# Shaping a nanobody against a Bacillus badius DUF2283 protein

A methionine on a β-strand, with aromatic and acidic side chains for neighbours, marks the site studied here on the DUF2283 domain-containing protein of Bacillus badius. The binder was a 112-residue nanobody. All structures and effects on binding were computed rather than measured.

Target sequence: MKKTSQITYDSFAEMGYFYLLSPLADDILSTEELDHNDEIMLDIGRQVPIIGIEFEGETAKKIAPFSGKNKIFKEIVLNSGETIFSFRLSDLPSKQSVKHKNIDSVVFHFADNNYQEFSGIDIIDIKLYLKEYLIQQNNDNTYI

Starting nanobody: EVQLVESGGGLVQAGGSLRLSCVASGITGRIYNMAWYRQPPGNERDWVATILRHGGIYADSVKGRFTVSRDNAKNTLYLQMNSLEPEDTATYYCWDFVYQIWGQGTLVTVSS

Predicted complex (target, then binder):
């Protein structure tokens, strides 16, 4: 099976995709629009809550510079002691966030008050996802 | 297993019409973010059209002549090709953007 980049972008269609799991490792059961931003659609999975995220239009263009990249999440330990997996497009602070109404485990962040400036994703329930798929680990780039 | 299978190609005279089908087995009723490409003999594979959630987009060379459509109940993407020209001669491929997979192609030959 050919390895797919975690972020892909198609400039003809102005479409992007952000994989939270290998696309052949689960079944997409449904696709649902994210509240507040109709350029973001969620592919709902059987094994994980969200397999990946479809991006359209202007929002897709924001992820285009990340096309071809892998393992771009960071492990963050919160003040509570809780660990999350976090991805950000930039250093801009989150001003708004939203989740799917039935999925608490993944949070979408926006750098504006109107949900137009998509800025990142947090995976809150990290046990549902594969750390080695999402996060660069020490042994991934050693061994010459 | 996710698989794309094209059909409907053949020999047609210039000015004629064909409809291509792409059956997407293993994809659960979501026929969009899929595209048609074509590879003319001896040339690179060129984008033709994409079906999006809310409509189709087309390469300039086929606008007004080709239409994408879908039947979600049959898991099938269609390409309706009208006013065919010899320059449309190619093997036509179906592509799924999310799974990053191609079909095996169907040959269209447009004779003058």
């Amino acid at each position: 099976m050919k390895k797919t980049s975690q972020i892909t972008y198609d400039s003809f269609a102005e479409m992007g995709y952000f994989y939270l799991l290998s696309p052949l490792a689960d079944d997409i059961l449904s696709t649902e629009e994210l509240d507040h931003n109709d350029e973001i659609m969620l592919d709902i999975g059987r094994q994980v809550p969200i397999i990946g995220i479809e991006f359209e239009g202007e929002t897709a263009k924001k992820i285009a510079p990340f096309s071809g990249k892998n393992k771009i999440f960071k492990e963050i330990v919160l003040n509570s002691g809780e660990t999350i997996f976090s991805f950000r497009l930039s250093d801009l602070p989150s001003k708004q966030s939203v989740k799917h109404k039935n999925i608490d485990s993944v949070v979408f962040h926006f750098a504006d008050n109107n949900y137009q400036e998509f800025s990142g994703i947090d995976i809150i329930d990290i046990k549902l996802y594969l750390k080695e798929y999402l996060i660069q680990q020490n042994n991934d780039n050693t061994y010459i | 297993e996710v698989q794309l299978v094209e059909s409907g190609g053949g020999l047609v005279q210039a000015g004629g019409s064909l409809r291509l089908s792409c059956v997407a087995s293993g994809i659960t009723g979501r026929i969009y973010n899929m595209a048609w490409y074509r590879q003319p003999p001896g040339n690179e594979r060129d984008w033709v059209a994409t079906i999006l959630r809310h409509g189709g987009i087309y390469a300039d060379s086929v606008k007004g002549r080709f239409t994408v459509s879908r039947d979600n109940a049959k898991n099938t993407l269609y390409l309706q090709m009208n006013s065919l020209e010899p320059e449309d001669t190619a093997t036509y491929y179906c592509w799924d953007f999310v799974y990053q997979i191609w079909g095996q192609g169907t040959l269209v030959t447009v004779s003058s």

Residues are numbered sequentially along each chain, not by an antibody scheme. Each round made substitutions in the parent sequence, the best nanobody up to that point, and was judged against it.

## Round 1: Arg53Tyr

Evaluating Arg53Tyr suggested better binding to the target. In CDR2, arginine had formed salt bridges with the target's Glu33 and Glu56 and touched Met41. Tyrosine lay against Thr31, Glu33 and Met41 and hydrogen-bonded to Glu56 through its backbone. A broad ring apparently suited this surface better than a positive charge, although neighbouring contacts also shifted. The variant became the parent sequence.

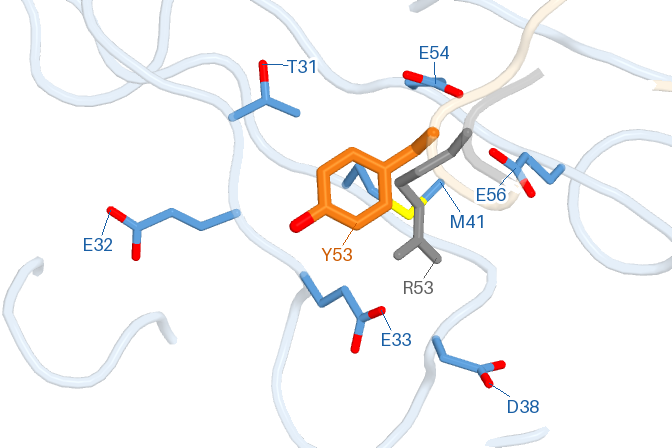
Arg53Tyr near the target's Thr31, Glu33, Met41 and Glu56, with the old side chain gray, the new one orange and target residues blue. In every panel, a dashed line is a polar contact in that particular model; some don't hold up in repeat predictions, and the text doesn't count them.

## Round 2: Leu52Gly+His54Lys+Phe97Gly

This variant's predicted engagement with the target faded sharply. The glycines removed most of the packing of Leu52 (CDR2) on the target's Met15 and Glu56, and of Phe97 (CDR3) on the surface from Thr8 to Tyr17. Lys54 in CDR2 paired with the target's Asp38 but lacked histidine's hydrogen bonds to Glu33 and Glu56. This round could not apportion the loss, and all three were discarded.

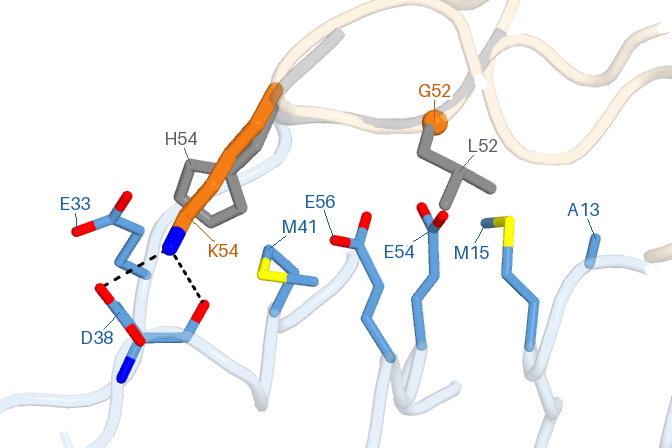
His54Lys and Leu52Gly near the target's Met15, Glu33, Asp38 and Glu56.

## Round 3: His54Lys

Alone, His54Lys greatly weakened predicted affinity. Histidine had hydrogen-bonded to the target's Glu33 and Glu56 while resting against Glu33, Asp38 and Met41. Lysine engaged only Asp38, and its salt bridge seemingly could not replace a compact polar group fitted among several partners. Histidine stayed.

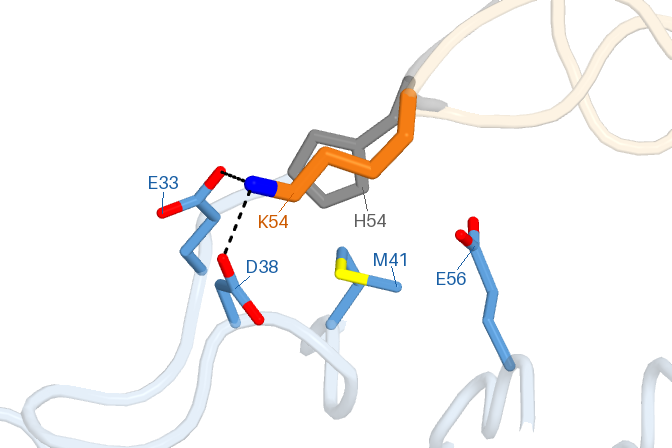
His54Lys beside the target's Glu33, Asp38, Met41 and Glu56.

## Round 4: Asn33Leu

In this binder, Asn33Leu boosted modelled binding. The CDR1 residue gave up a hydrogen bond to the target's Glu54, kept its packing on Met15 and Glu54, and reached Tyr17. Nearby, the binder's Arg30 and Tyr32 gained contacts with the target's Ile28. A nonpolar side chain probably made a better neighbour for the methionine than an amide did. Leu33 entered the parent sequence.

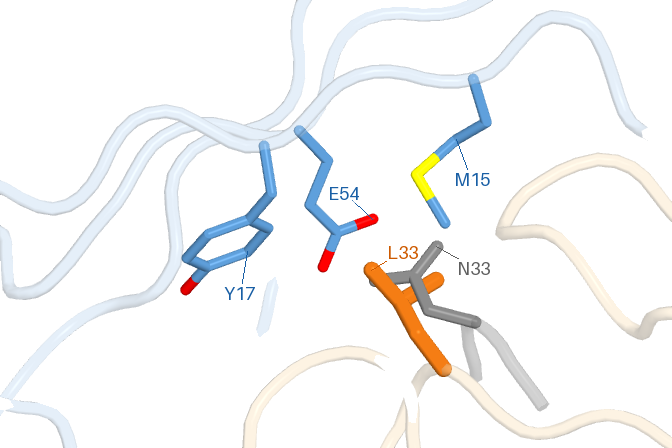
Asn33Leu with the target's Met15, Tyr17 and Glu54.

## Round 5: Leu52Gly

The calculation for Leu52Gly pointed to poorer binding. Leucine had covered the target's Met15 and Glu56, whereas glycine only grazed Met15. The binder's Thr50 gained contact with that methionine, but Phe97 lost it, suggesting that leucine helped organize the surrounding packing. It was retained.

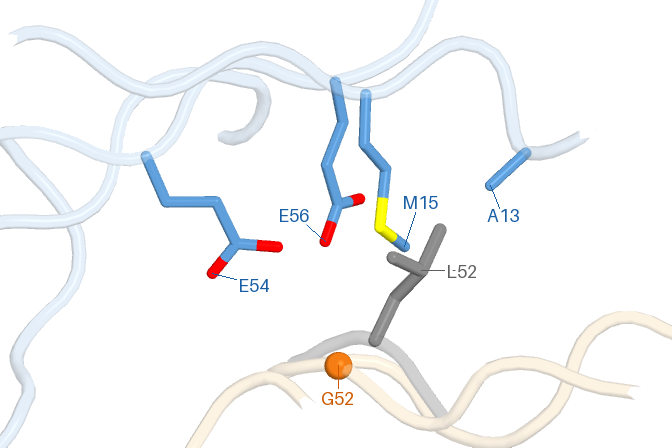
Leu52Gly near the target's Ala13, Met15, Glu54 and Glu56.

## Round 6: Leu33Phe+His54Asn+Ile57Arg

With these substitutions, engagement likely remained steady. Phe33 kept leucine's contacts and added the target's Glu56. Asn54 lost histidine's packing but hydrogen-bonded to the target's Asp38 backbone and, through its own backbone, to Glu56. Arg57 in CDR2 still touched the target's Ala13 and added a backbone partner there for hydrogen bonding. Gains and losses may have cancelled, and the parent sequence stood.

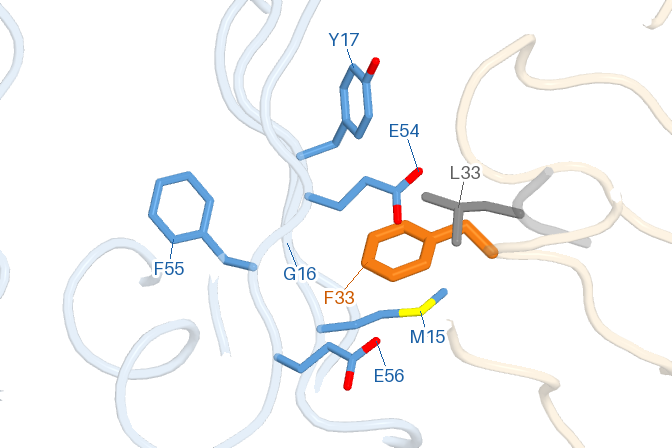
Leu33Phe beside the target's Met15, Tyr17, Glu54 and Glu56.

## Round 7: Tyr32Ser+His54Lys+Gly55Ser

This combination lowered predicted affinity severely. In CDR1, Ser32 traded tyrosine's contacts along the target's Ile28 to Thr31 for a hydrogen bond to Glu54. Lys54 held only a salt bridge to the target's Glu33, and position 55 in CDR2 made no lasting contact before or after. Given round 3, lysine was the likeliest cause. None was kept.

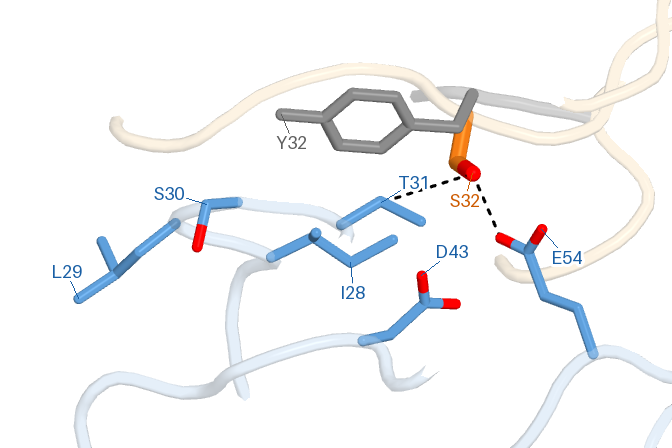
Tyr32Ser near the target's Ile28, Ser30, Thr31 and Glu54.

## Round 8: Phe97Gly

Phe97Gly reduced computed binding drastically. Phenylalanine had rested on the target's Asp10 and Met15, with its backbone hydrogen-bonded to Tyr19. The variant could not be placed reliably on the target, so its contacts were unknown, but the ring may have anchored CDR3. Phe97 remained.

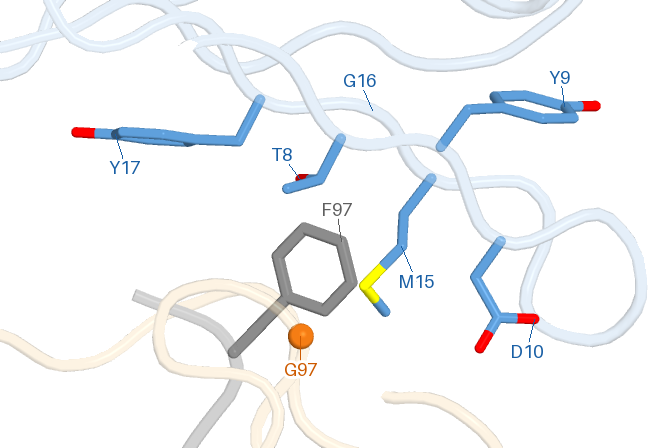
Phe97Gly with the target's Thr8, Asp10, Met15 and Tyr17.

## Round 9: Ile27Phe

Modelling Ile27Phe suggested poorer binding. Neither side chain at this CDR1 position touched the target consistently, so direct contacts did not explain the result. The binder's Tyr32 lost its packing on the target's Ile28 and Ser30, perhaps because the larger residue disturbed the loop. Isoleucine was kept.

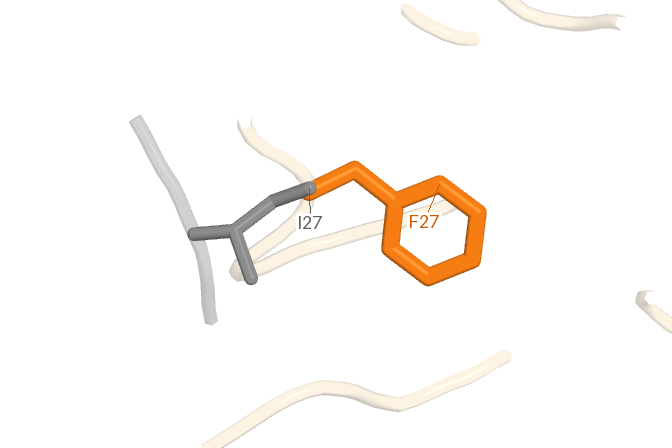
Ile27Phe, with the old binder laid onto the new pose and no target residue near enough to draw.

## Round 10: Tyr32Ser+Gly55Ser+Ile57Lys

This variant's engagement with the target likely intensified. Ser32 replaced tyrosine's packing with hydrogen bonds to the target's Thr31 and Glu54, Ser55 brushed Glu56, and Lys57 touched Ala13 as isoleucine had. The binder's His54 also gained contacts with the target's Asp38 and Glu56. No substitution could be credited alone, but the presence of both serines strengthened the case against lysine in round 7. All three joined the parent sequence.

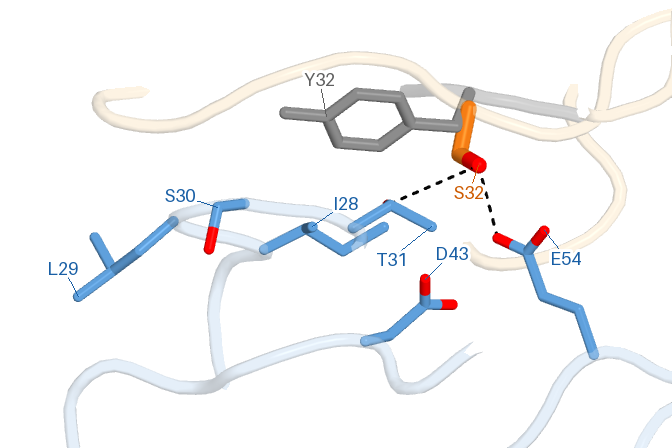
Tyr32Ser among the target's Ile28, Thr31, Asp43 and Glu54.

## Round 11: Tyr53Ser

Tyr53Ser was predicted to weaken affinity greatly. Serine kept the target's Met41 and hydrogen-bonded to Glu54, but lost Thr31, Glu33 and Glu56, while the binder's His54 let go of Asp38. Together with round 1, this implied that the ring both covered the target and supported its neighbour. Tyrosine stayed.

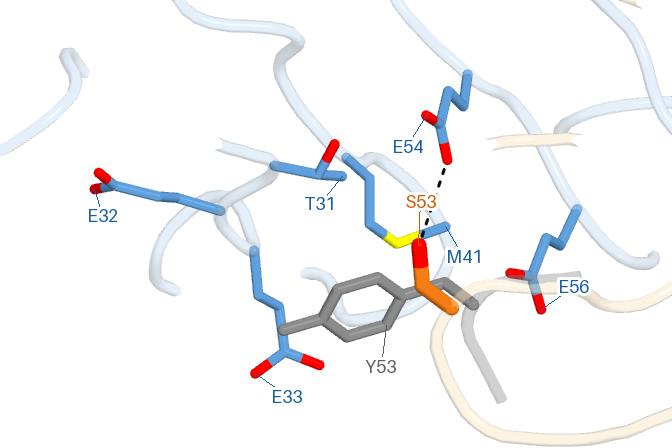
Tyr53Ser near the target's Thr31, Glu33, Met41 and Glu54.

## Round 12: Phe97Gly

In the updated binder, Phe97Gly again cut modelled binding steeply. The nanobody adopted another pose, with glycine only skimming the target's Ser5 and Thr8 instead of engaging Asp10, Met15 and Tyr19. The gains of round 10 evidently could not compensate, and the substitution was discarded.

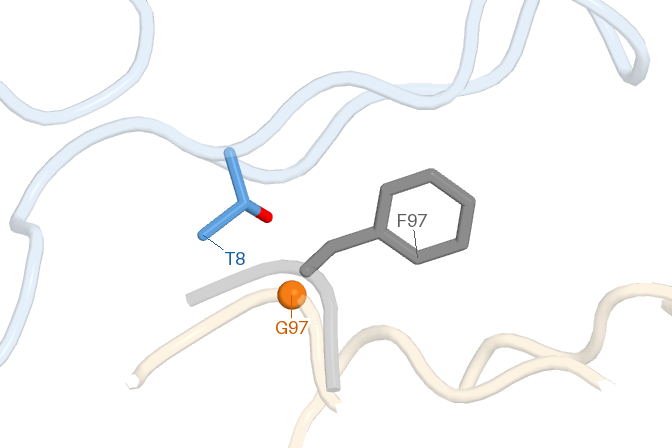
Phe97Gly near the target's Thr8, with the old binder laid onto the new pose.

## Round 13: Thr28Val+Arg30Glu+Phe97Thr

Evaluating this set suggested far poorer binding, in an altered pose. In CDR1, Val28 lost threonine's hydrogen bonds to the target's Asp27 and Arg46 and touched Leu24 instead. Glu30 lost the backbone pairing with the target's Ile28 and brought a negative charge near Asp27. Thr97 reached only the target's Thr8. Losing the phenylalanine might have sufficed, so the CDR1 changes could not be judged separately. None was carried forward.

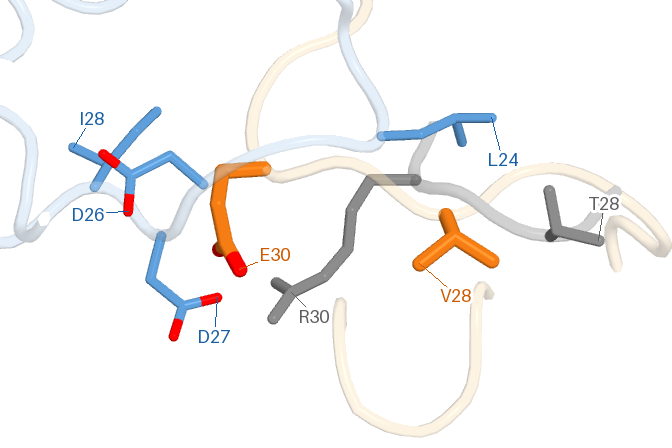
Thr28Val and Arg30Glu near the target's Leu24, Asp27 and Ile28, with the old binder laid onto the new pose.

## Round 14: Leu52Gly

The Leu52Gly variant's engagement likely faded, as in round 5. Firm packing on the target's Met15 and Glu56 became glancing contact, and the binder's Phe97 again came away from Met15. The repetition supported a role for leucine in filling space beside the methionine, and it was retained.

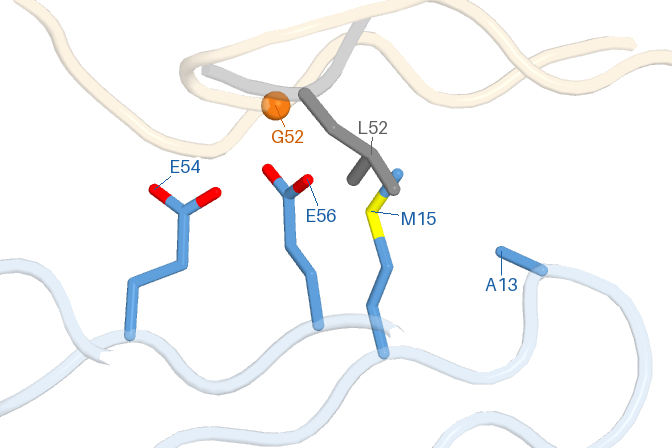
Leu52Gly beside the target's Met15, Glu54 and Glu56.

## Round 15: Leu33Val

Leu33Val left predicted affinity about as it was. Valine kept the target's Met15 and Glu54 but fell short of Tyr17. Leucine's advantage over asparagine therefore probably came from its nonpolar character more than its reach. The parent sequence kept Leu33.

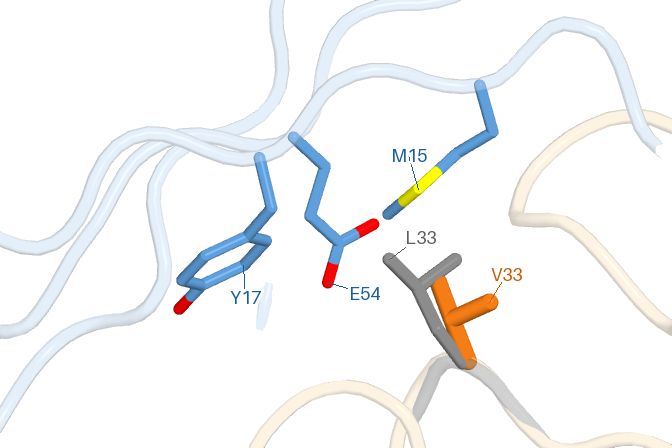
Leu33Val with the target's Met15, Tyr17 and Glu54.

## Round 16: Thr28Ser

In this binder, Thr28Ser did not appreciably alter computed binding. Serine preserved the hydrogen bonds to the target's Asp27 and Arg46, so threonine's extra methyl group appeared dispensable. With no clear gain, Thr28 remained.

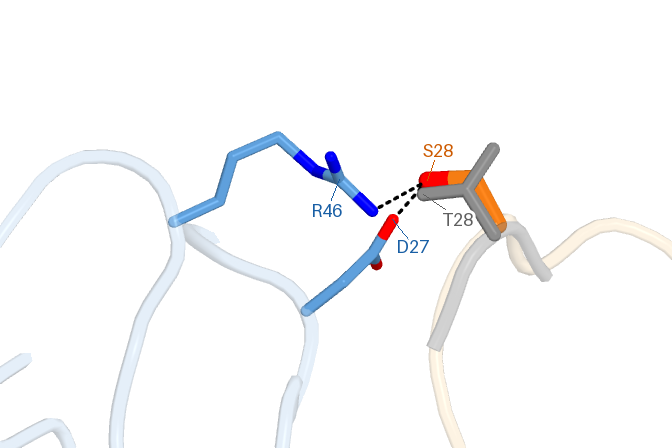
Thr28Ser with the target's Asp27 and Arg46.

## Round 17: Arg30Lys

Modelling Arg30Lys suggested essentially unchanged binding. Both residues met the target's Ile28 through a backbone-to-backbone hydrogen bond, which an exchange of basic side chains would not be expected to disturb. Arginine stayed.

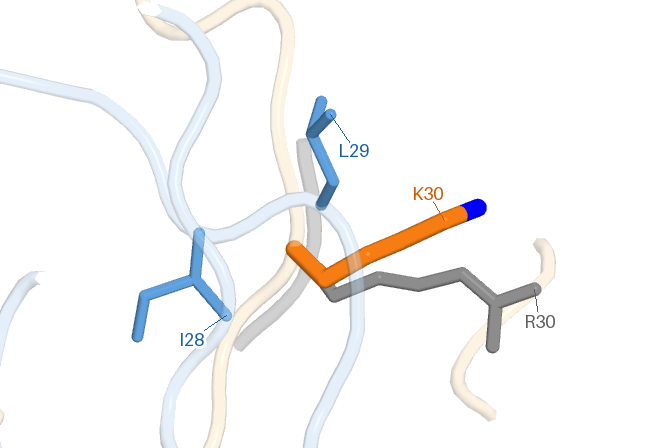
Arg30Lys near the target's Ile28 and Leu29.

## Round 18: Tyr99Leu

The Tyr99Leu variant's engagement likely held steady. This CDR3 residue still rested on the target's Leu24 but lost its hydrogen bond to the Ile28 backbone, and a few other contacts lapsed. Nonpolar contact was apparently sufficient here. The substitution was not adopted.

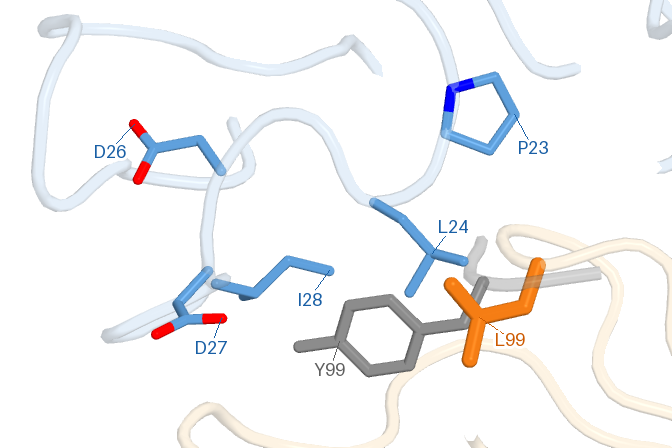
Tyr99Leu near the target's Pro23, Leu24 and Ile28.

## The resulting design

The best design was that of round 10, carrying Tyr32Ser+Asn33Leu+Arg53Tyr+Gly55Ser+Ile57Lys. It was predicted to bind far better than the starting nanobody, with a confidently modelled interface.

Final nanobody: EVQLVESGGGLVQAGGSLRLSCVASGITGRISLMAWYRQPPGNERDWVATILYHSGKYADSVKGRFTVSRDNAKNTLYLQMNSLEPEDTATYYCWDFVYQIWGQGTLVTVSS

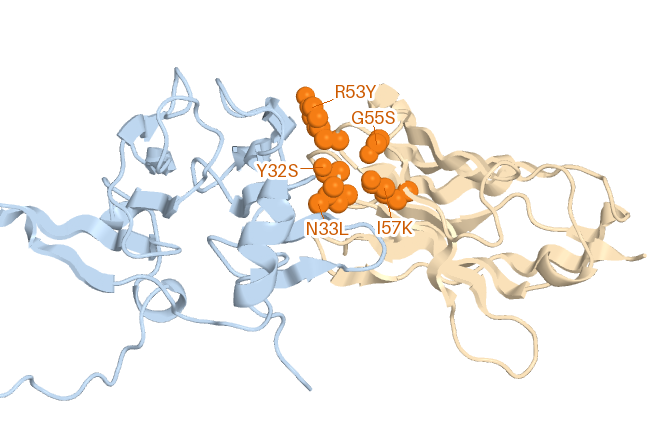
The whole final complex, with the target pale blue, the binder pale orange and side chains that differ from the start as orange spheres.

## What this target wants from a binder

The predictions favored nonpolar cover around the target's Met15: the ring of the binder's Phe97, the bulk of Leu52, and leucine or valine at position 33. At the acidic patch of the target's Glu33, Asp38 and Glu56, they favored Tyr53 and His54, which combined packing with hydrogen bonds, over arginine and lysine respectively. Opposite charge alone was a poor guide.

The binder's Ser32, Ser55 and Lys57 were favored as a group. The edges were more permissive, accepting threonine or serine at 28, arginine or lysine at 30, and tyrosine or leucine at 99. The predictions argued most strongly against removing the rings at 53 and 97 or placing lysine at 54, and less strongly against glycine at 52 and phenylalanine at 27.